A binder at this site must cover nonpolar side chains while also satisfying the polar groups around them, which include exposed loop backbone and several glutamates. Burying the first is generally favorable, whereas burying the second is costly unless hydrogen bonds replace those made with water. The target is a DinI family protein from Pasteurellaceae, possibly a single domain of it, and the binder is a 113-residue nanobody. All structures here are computed, and every statement about binding is inferred from them without experimental measurement.

Target sequence: MMQQSIDLALLKPQSIKEPQFLKAIAIVEEKLKQEYPNAIVRVRQSPSMSGLSVFGFGKNGRKEIEFFLENLFNDSYLFDEY

Starting nanobody: QVQLQESGGGLVQAGGSLRLSCAASGNPISRYEVGWYRQAPGKEREFVAAINSRGRTNYADSVKGRFTISRDNAKNTVYLQMNSLKPEDTAVYYCASGFNLYWGQGTQVTVSS

Predicted starting complex, target first:
């Protein structure tokens, strides 16, 4: 089996302040580690472009992880804007 | 999953106007900030305008007073009204949403002198 990994880089939205954004992406990283305990997970701020790299999950792995992230982002309190 | 599609780009003379649209499909974007970014040849992508879920707007200094961002949640669409266009506004314009996880393919805006 290939080592599973998830690397997510996010450009901060304009309507969230940097300390809140860093806290939010730390929670995203924690949630990904809980859902995919055998994966190496890294979630970080990107200065210019967002990107998602997924390895070792097979044909549909990326789509499943995108779906998980989308549901997580719909949490009303995790990413509240000012 | 959210898919974003920009439209409304084209060729326009300086001083003219264009209205860009960012139409979302798959899932609603009403709970997310939608941002417009642009990239000119040989330059880094830069922020243009954003509208958050509450309707609060932010603009880059270079476009304040000329561009207006708005949203129509019933149509799952965000608009960028661009007035008083200058040659330096020439770029590919991208929209982004979903905590910037989703980006459109871009629409070309060319402003001729």
């Amino acid at each position: 089996m290939m080592q599973q990994s998830i690397d997510l880089a996010l450009l901060k939205p304009q309507s969230i302040k940097e300390p809140q954004f860093l806290k939010a992406i730390a929670i995203v990283e924690e949630k990904l580690k809980q859902e995919y305990p055998n994966a190496i997970v890294r979630v970080r701020q990107s200065p210019s472009m967002s990107g998602l790299s997924v390895f070792g999950f097979g044909k549909n792995g990326r789509k499943e992880i995108e779906f998980f992230l989308e549901n997580l982002f719909n949490d009303s309190y995790l990413f509240d804007e000012y | 999953q959210v898919q974003l599609q920009e439209s409304g780009g084209g060729l326009v003379q300086a001083g003219g106007s264009l209205r860009l649209s960012c139409a979302a499909s798959g899932n609603p974007i009403s709970r997310y900030e939608v941002g417009w970014y642009r990239q000119a040849p040989g330059k880094e992508r830069e922020f243009v305008a954003a509208i958050n879920s509450r309707g609060r707007t932010n603009y880059a200094d270079s476009v304040k007073g000329r561009f207006t961002i708005s949203r129509d949640n019933a149509k799952n669409t965000v608009y960028l009204q661009m007035n008083s266009l200058k040659p330096e506004d020439t770029a590919v314009y991208y929209c982004a949403s979903g905590f910037n996880l989703y980006w459109g393919q871009g629409t070309q805006v060319t402003v001729s002198s």

Residues are numbered sequentially along each chain, without an antibody numbering scheme. Initially, the binder's CDR3 places Phe99 among target Leu10, Pro13, Ile16, Phe21, Phe73 and Phe79, with Asn100 beside target Leu11. CDR1 reaches the target's Pro13–Ser15 loop and helical Asn74, while CDR2 meets target Glu81. Each design is made from, and compared with, the best so far, called the incumbent.

The first design, p.Gly98Ile/p.Phe99Tyr, is predicted to bind more tightly and becomes the incumbent. In CDR3, Gly98 only grazes target Phe73, whereas isoleucine packs against it. Tyr99 keeps target Pro13, Ile16, Phe73 and Phe79 but gives up Leu10 and Phe21. The added nonpolar surface at 98 may compensate, although the two mutations cannot be credited separately.

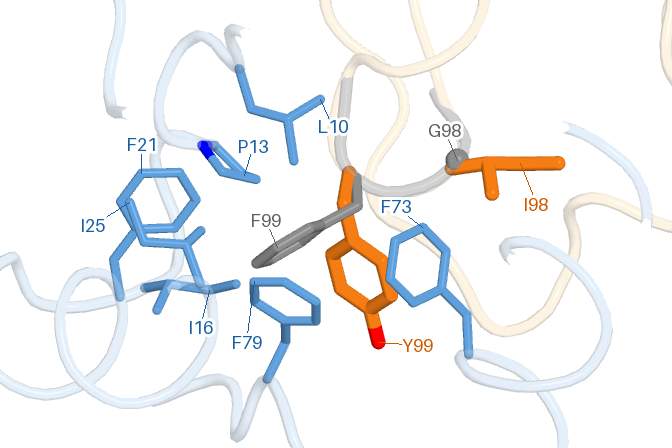
Mutations p.Gly98Ile/p.Phe99Tyr near target Pro13, Phe73 and Phe79, with old side chains gray, new ones orange and target residues blue. The close-ups each come from a single predicted structure, whose polar contacts are dashed; a bond that most other predictions lack is treated as absent in the text.

With p.Arg56Met/p.Asn100Tyr, predicted binding is weaker. CDR2 position 56 stays at the margin of target Tyr82. Asn100 hydrogen-bonds to the backbone of target Leu11 and, through its own backbone, to target Ser50; tyrosine loses both bonds and packs on target Leu11 and Pro13. Extra packing may be poor payment for those polar contacts.

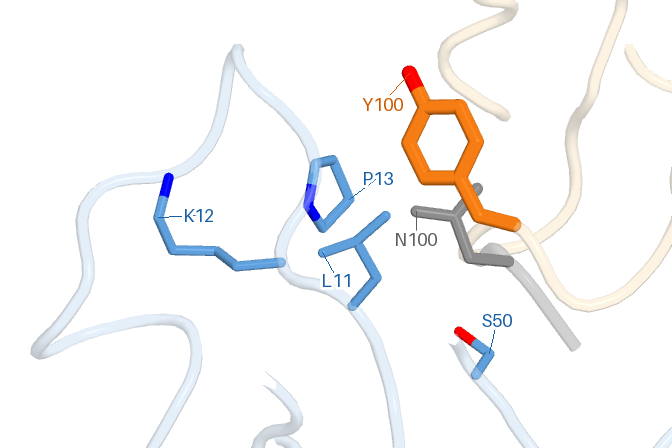
Mutation p.Asn100Tyr with target Leu11, Pro13 and Ser50.

The pair p.Asn27Lys/p.Leu101Trp is also predicted to bind more weakly. In CDR1, Lys27 gains a hydrogen bond to the backbone of target Asn74. In CDR3, Trp101 adds target Leu8 to the leucine's partners, Leu69 and Phe73. However, binder Tyr99 loses target Pro13 and Ile16, suggesting that the bulky indole may disturb its neighbors.

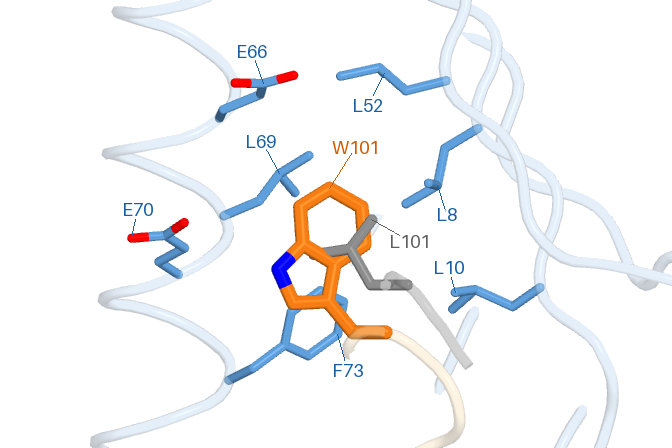
Mutation p.Leu101Trp among target Leu8, Leu69 and Phe73.

On its own, p.Tyr102Asn weakens predicted binding. At the end of CDR3, Tyr102 packs on target Glu66 and Glu70 and hydrogen-bonds to the latter. Asparagine bonds to target Arg62 and Glu66 instead, while binder Tyr99 again loses target Pro13 and Ile16. A small amide apparently cannot replace a ring lying along the helix.

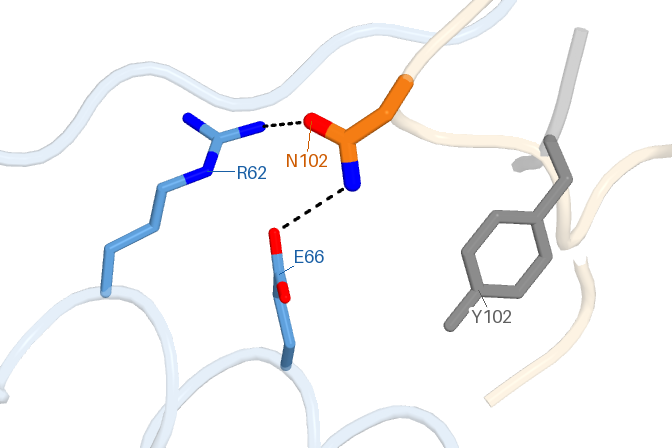
Mutation p.Tyr102Asn beside target Arg62 and Glu66, with the old binder laid onto the new pose.

The design p.Glu33Thr/p.Ala50Asn is predicted to bind far more weakly, and no reliable complex emerges. In the incumbent, CDR1 Glu33 packs on target Pro13 and Gln14 and hydrogen-bonds to the Gln14 and Ser15 backbone and the Ser15 side chain. Binder Ala50, in CDR2, also rests on that glutamine. Threonine may be too short to reach the loop, or asparagine may crowd it.

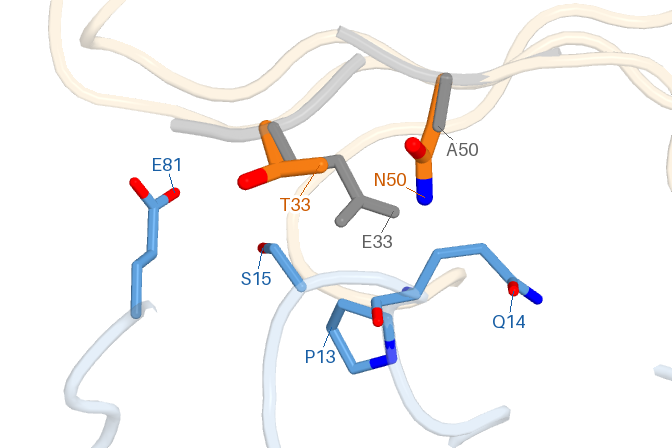
Mutations p.Glu33Thr/p.Ala50Asn near target Gln14 and Ser15, with the variant laid onto the earlier pose.

Predicted binding is likewise much weaker for p.Glu33Gly/p.Leu101Ile, whose placement on the target is uncertain. Glycine removes the carboxylate that engages the target loop, while isoleucine changes the branching of a side chain that lay against target Leu69 and Phe73. Either could contribute, though loss of Glu33 is shared with the preceding design.

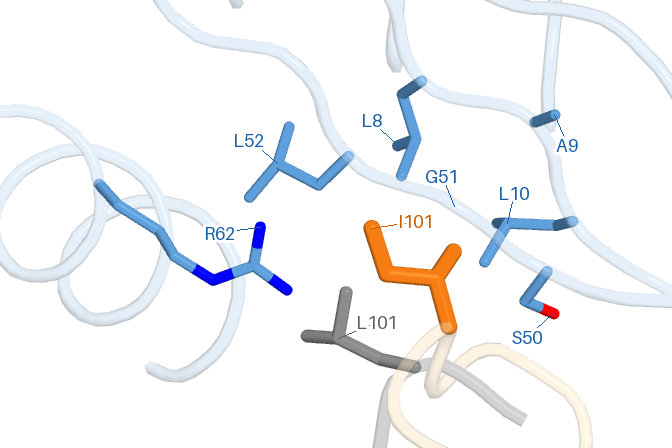
Mutation p.Leu101Ile near target Leu8, Leu10 and Leu52, with the variant laid onto the earlier pose.

The mutation p.Arg54Tyr is predicted to tighten binding and joins the incumbent. Both residues at this CDR2 position make only glancing contact with target Glu81, and nothing notable changes elsewhere. The contacts do not explain the gain.

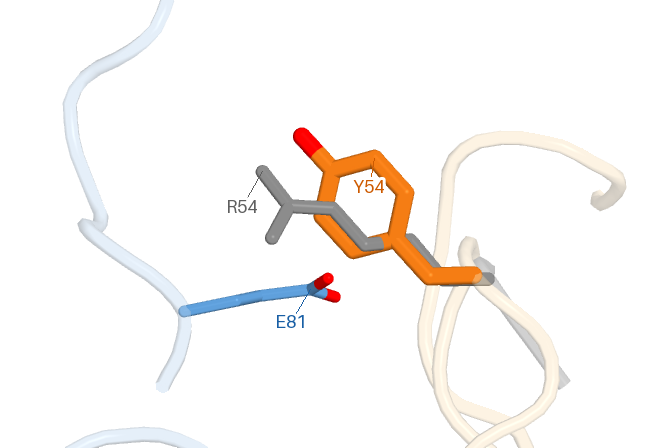
Mutation p.Arg54Tyr near target Glu81.

For p.Asn58His/p.Tyr102Arg, the prediction is weaker binding. In CDR2, His58 packs on target Gln14, which asparagine scarcely reaches. Arg102 trades the tyrosine's contacts with target Glu70 for a salt bridge to Glu66, but also approaches the positive Arg62 of the target. The binder shifts, and its Tyr32 loses a hydrogen bond to target Asn74. Repulsion and the lost ring may together outweigh the salt bridge.

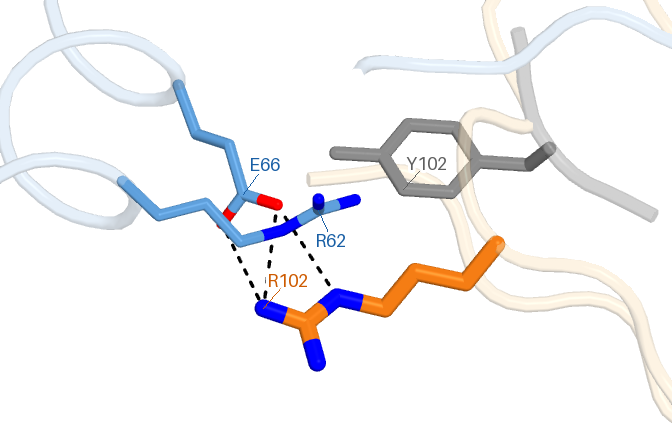
Mutation p.Tyr102Arg beside target Arg62 and Glu66, with the old binder laid onto the new pose.

The design p.Ala50Val is predicted to bind more weakly. Valine packs on target Gln14 just as alanine does. Binder Glu33 gains a backbone hydrogen bond to target Glu81, while binder Arg56 loses its bond to the Tyr82 backbone of the target. Space may be limited here, but the contacts give no clear cause.

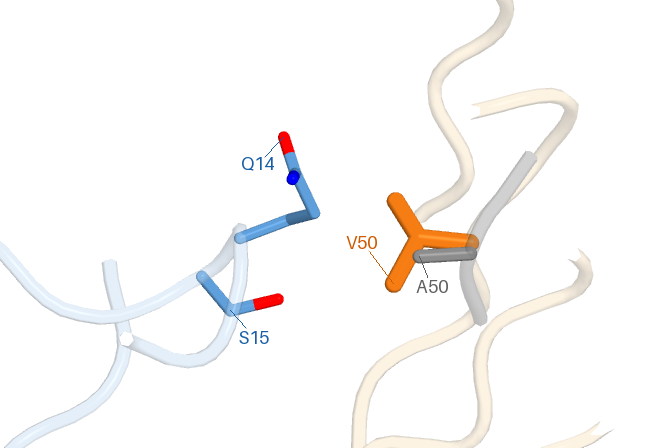
Mutation p.Ala50Val with target Gln14 and Ser15.

Weaker binding is also predicted for p.Ser53Asn. In CDR2, Ser53 hydrogen-bonds to target Glu81, whereas asparagine finds no stable partner. Binder Arg56 exchanges its bond to target Tyr82 for a salt bridge with Glu81, evidently without making up the difference. The short hydroxyl side chain seems better placed to meet this carboxylate.

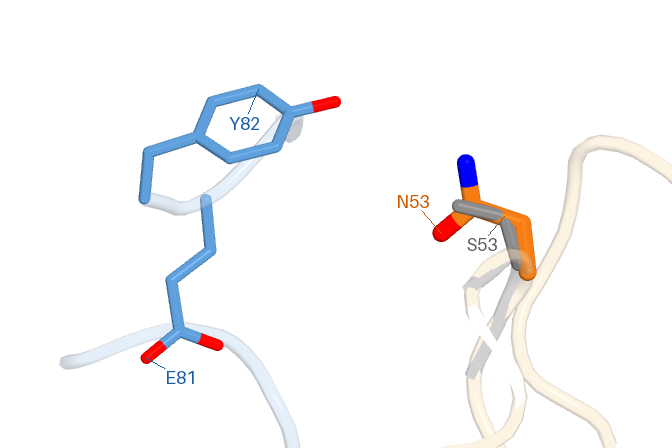
Mutation p.Ser53Asn near target Glu81 and Tyr82.

The combination p.Glu33Gln/p.Tyr99Phe is predicted to bind far more weakly and yields no dependable binding mode. Phenylalanine already occupied the target's nonpolar patch in the starting design, so suspicion falls on Gln33. Glutamine has the reach of glutamate, but replaces a charged oxygen with a hydrogen-bond donor, probably a poor match for the backbone NH groups of target Gln14 and Ser15.

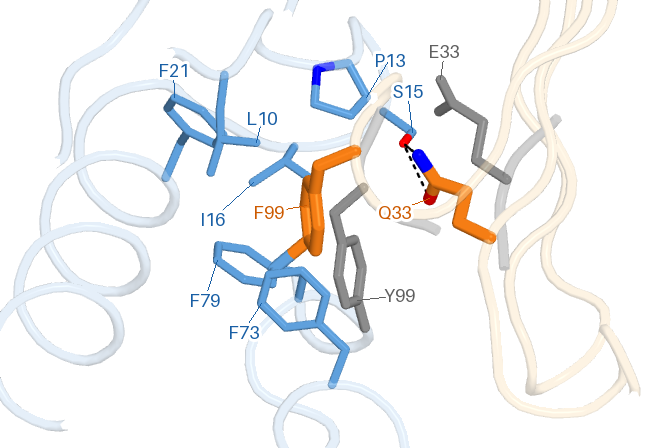
Mutations p.Glu33Gln/p.Tyr99Phe with target Pro13, Ser15, Phe73 and Phe79.

Alone, p.Glu33Tyr makes predicted binding far weaker, again without a trustworthy complex. This design isolates position 33. A bulky phenol presumably cannot reproduce the glutamate's bonds to target Gln14 and Ser15, and together with the threonine, glycine and glutamine designs it points to a need for the carboxylate itself.

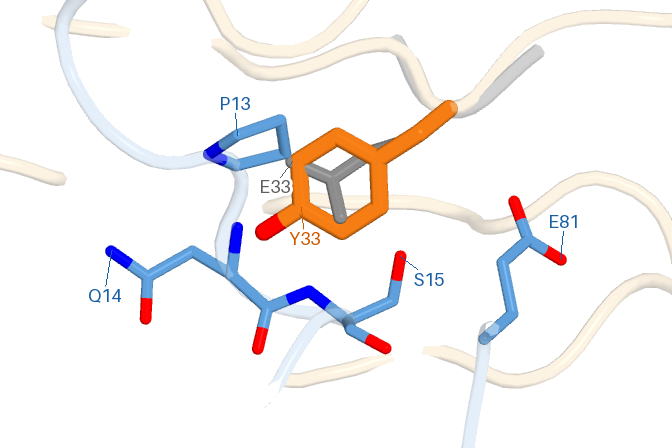
Mutation p.Glu33Tyr near target Pro13, Gln14 and Ser15, with the variant laid onto the earlier pose.

With p.Arg31Ile/p.Asn52Arg, binding is predicted to be much weaker, and the model cannot place the binder with confidence. In the incumbent, CDR1 Arg31 packs on target Asn74 and hydrogen-bonds to its backbone, while CDR2 Asn52 lies against target Glu81. Isoleucine has no side-chain donor, and arginine may be too long for position 52 despite its complementary charge.

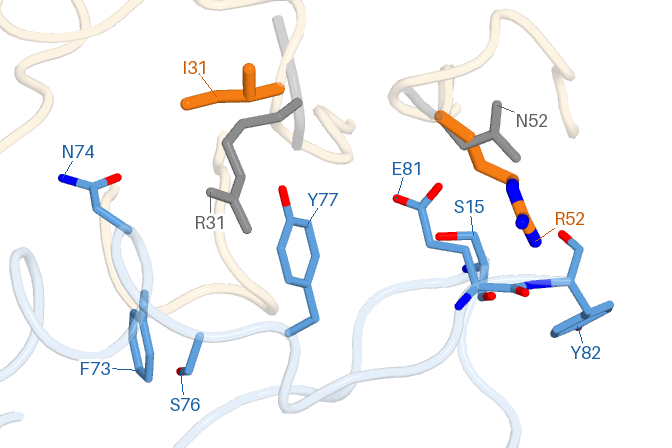
Mutations p.Arg31Ile/p.Asn52Arg near target Asn74 and Glu81, with the variant laid onto the earlier pose.

The design p.Tyr32Trp/p.Asn100Val is predicted to bind far more weakly. In CDR1, tryptophan retains the packing on target Phe73 but loses the tyrosine's hydrogen bonds to Asn74 and to the backbone of both residues. Val100 releases target Leu11 and hardly reaches Ser50. Polar contacts thus vanish from both binder loops at once, which plausibly explains the size of the loss.

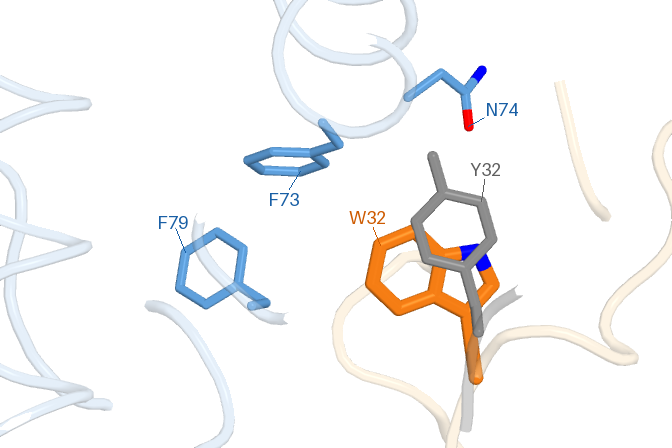
Mutation p.Tyr32Trp with target Phe73, Asn74 and Phe79.

For p.Arg56Phe/p.Tyr99Leu, predicted binding is far weaker. Phe56 abandons the arginine's packing and hydrogen bond at target Tyr82. Leu99 keeps target Pro13, Phe73 and Phe79 but loses Ile16. Elsewhere, binder Ser53 loses its bond to target Glu81 and binder Leu101 leaves target Leu69, so the disturbance extends beyond the mutated residues.

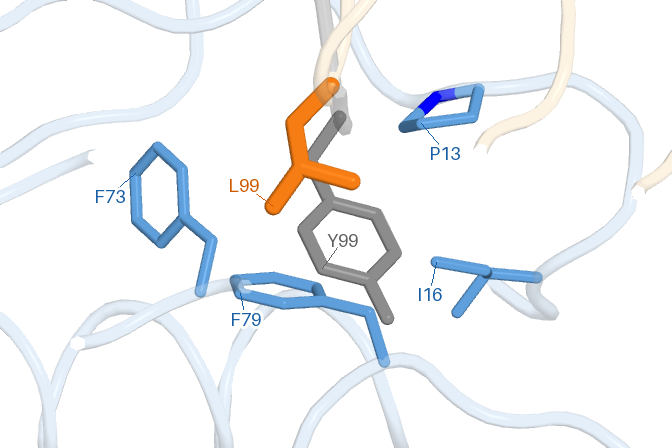
Mutation p.Tyr99Leu among target Pro13, Ile16, Phe73 and Phe79.

The design p.Arg56Ser/p.Tyr99Ile is predicted to bind more tightly, and both mutations pass into the incumbent. Ser56 makes no lasting contact, Ile99 packs on target Pro13, Phe73 and Phe79, and binder Ile98 loses target Phe73. The mutated positions have the same partners as in the preceding design, so their contacts do not explain the gain. Here, however, binder Ser53 and Leu101 keep their hold, perhaps because a small residue at 56 or a β-branched one at 99 fits with less strain.

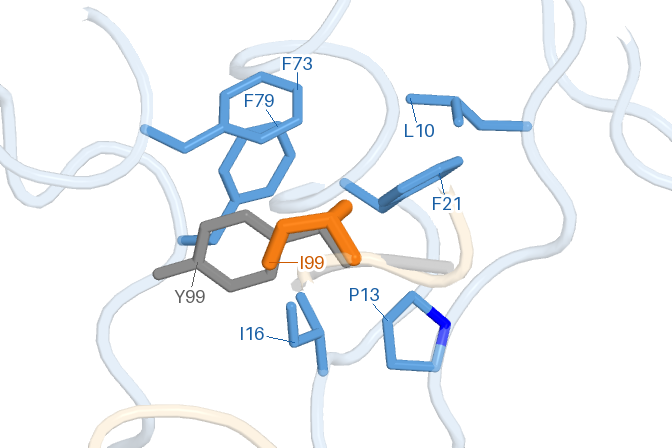
Mutation p.Tyr99Ile among target Pro13, Phe73 and Phe79.

Much weaker binding is predicted for p.Ile99His/p.Leu101Trp. Histidine retains only target Phe73, losing Pro13 and Phe79. Tryptophan gains target Leu8, Leu52 and Glu66 but loses Leu10, and binder Tyr32 no longer packs on target Phe73. A polar ring probably suits this patch poorly, and both designs containing Trp101 lose packing at position 99.

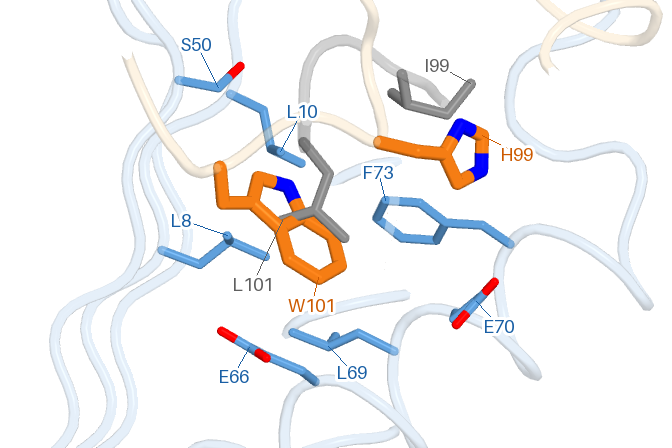
Mutations p.Ile99His/p.Leu101Trp with target Leu8, Leu10, Leu69 and Phe73.

The mutation p.Tyr102Lys is predicted to weaken binding. Lysine gives up the packing and hydrogen bond at target Glu70 and brings its charge near target Arg62. Binder Ile99 also loses target Pro13 and Phe79, and binder Asn100 loses its bond to target Leu11. As with asparagine and arginine, removing the tyrosine seems to loosen contacts elsewhere.

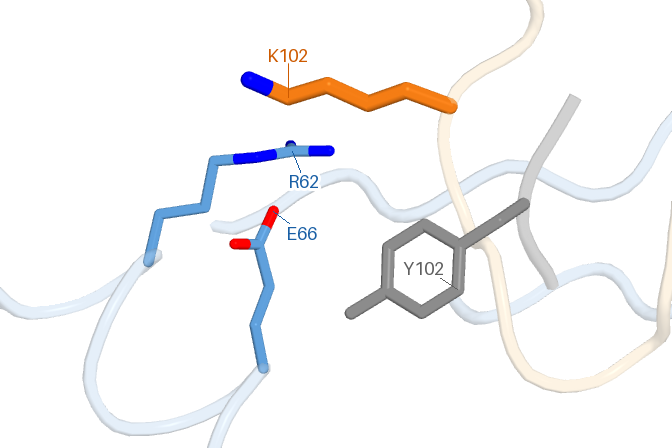
Mutation p.Tyr102Lys beside target Arg62 and Glu66, with the old binder laid onto the new pose.

The pair p.Ser53Leu/p.Asn100Arg is predicted to bind far more weakly, leaving no credible complex. Leucine lacks the hydroxyl that serine offers target Glu81, and arginine replaces the compact amide that bonds to the backbone of target Leu11. Both changes probably disrupt short-range polar contacts, though their shares cannot be separated.

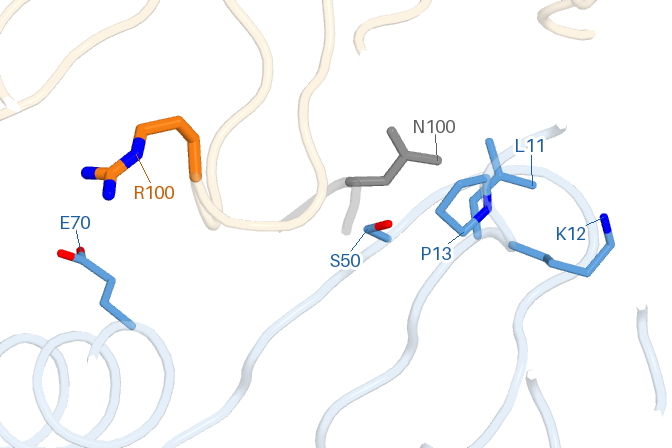
Mutation p.Asn100Arg near target Leu11, Lys12 and Ser50, with the variant laid onto the earlier pose.

The best design overall therefore carries p.Arg54Tyr/p.Arg56Ser/p.Gly98Ile/p.Phe99Ile relative to the start. It is predicted to bind far more tightly than the starting nanobody, with a confidently modelled interface.

Final sequence: QVQLQESGGGLVQAGGSLRLSCAASGNPISRYEVGWYRQAPGKEREFVAAINSYGSTNYADSVKGRFTISRDNAKNTVYLQMNSLKPEDTAVYYCASIINLYWGQGTQVTVSS

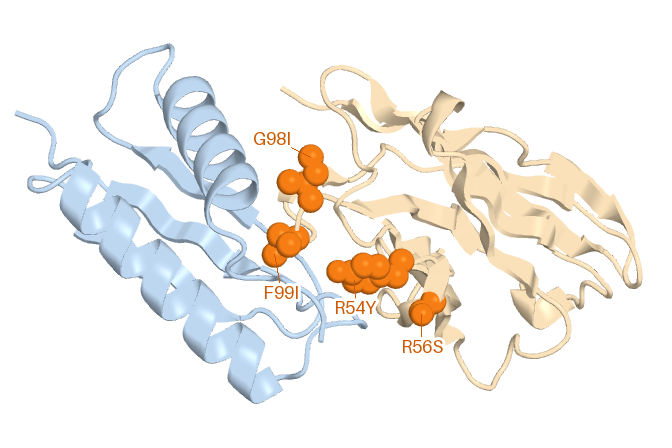
The final complex, with the target pale blue, the binder pale orange and side chains differing from the start as orange spheres.

For this target, the predictions favor a compact nonpolar center surrounded by precisely placed hydrogen bonds. At the center, binder Ile99 covers target Pro13, Phe73 and Phe79, and binder Leu101 covers target Leu10, Leu69 and Phe73. Position 99 also accommodates phenylalanine or tyrosine. Ile98, Tyr54 and Ser56 belong to the best binder without steady contacts, so their roles remain uncertain.

Around that center, the clearest preference is for glutamate at binder position 33, facing the Gln14–Ser15 backbone of the target. Single mutations also support Tyr102 against target Glu70, Ser53 against target Glu81 and a small Ala50 beside target Gln14. Paired mutations suggest, less firmly, keeping Asn100 at target Leu11 and Ser50, Arg31 and Tyr32 at target Asn74, and Asn52 at target Glu81. The predictions disfavor replacing Glu33, placing a positive charge at 102 near target Arg62, and, more tentatively, using histidine at 99 or tryptophan at 101. A new salt bridge or a larger side chain is not expected to help when it displaces the contacts that hold the binder's loops in position.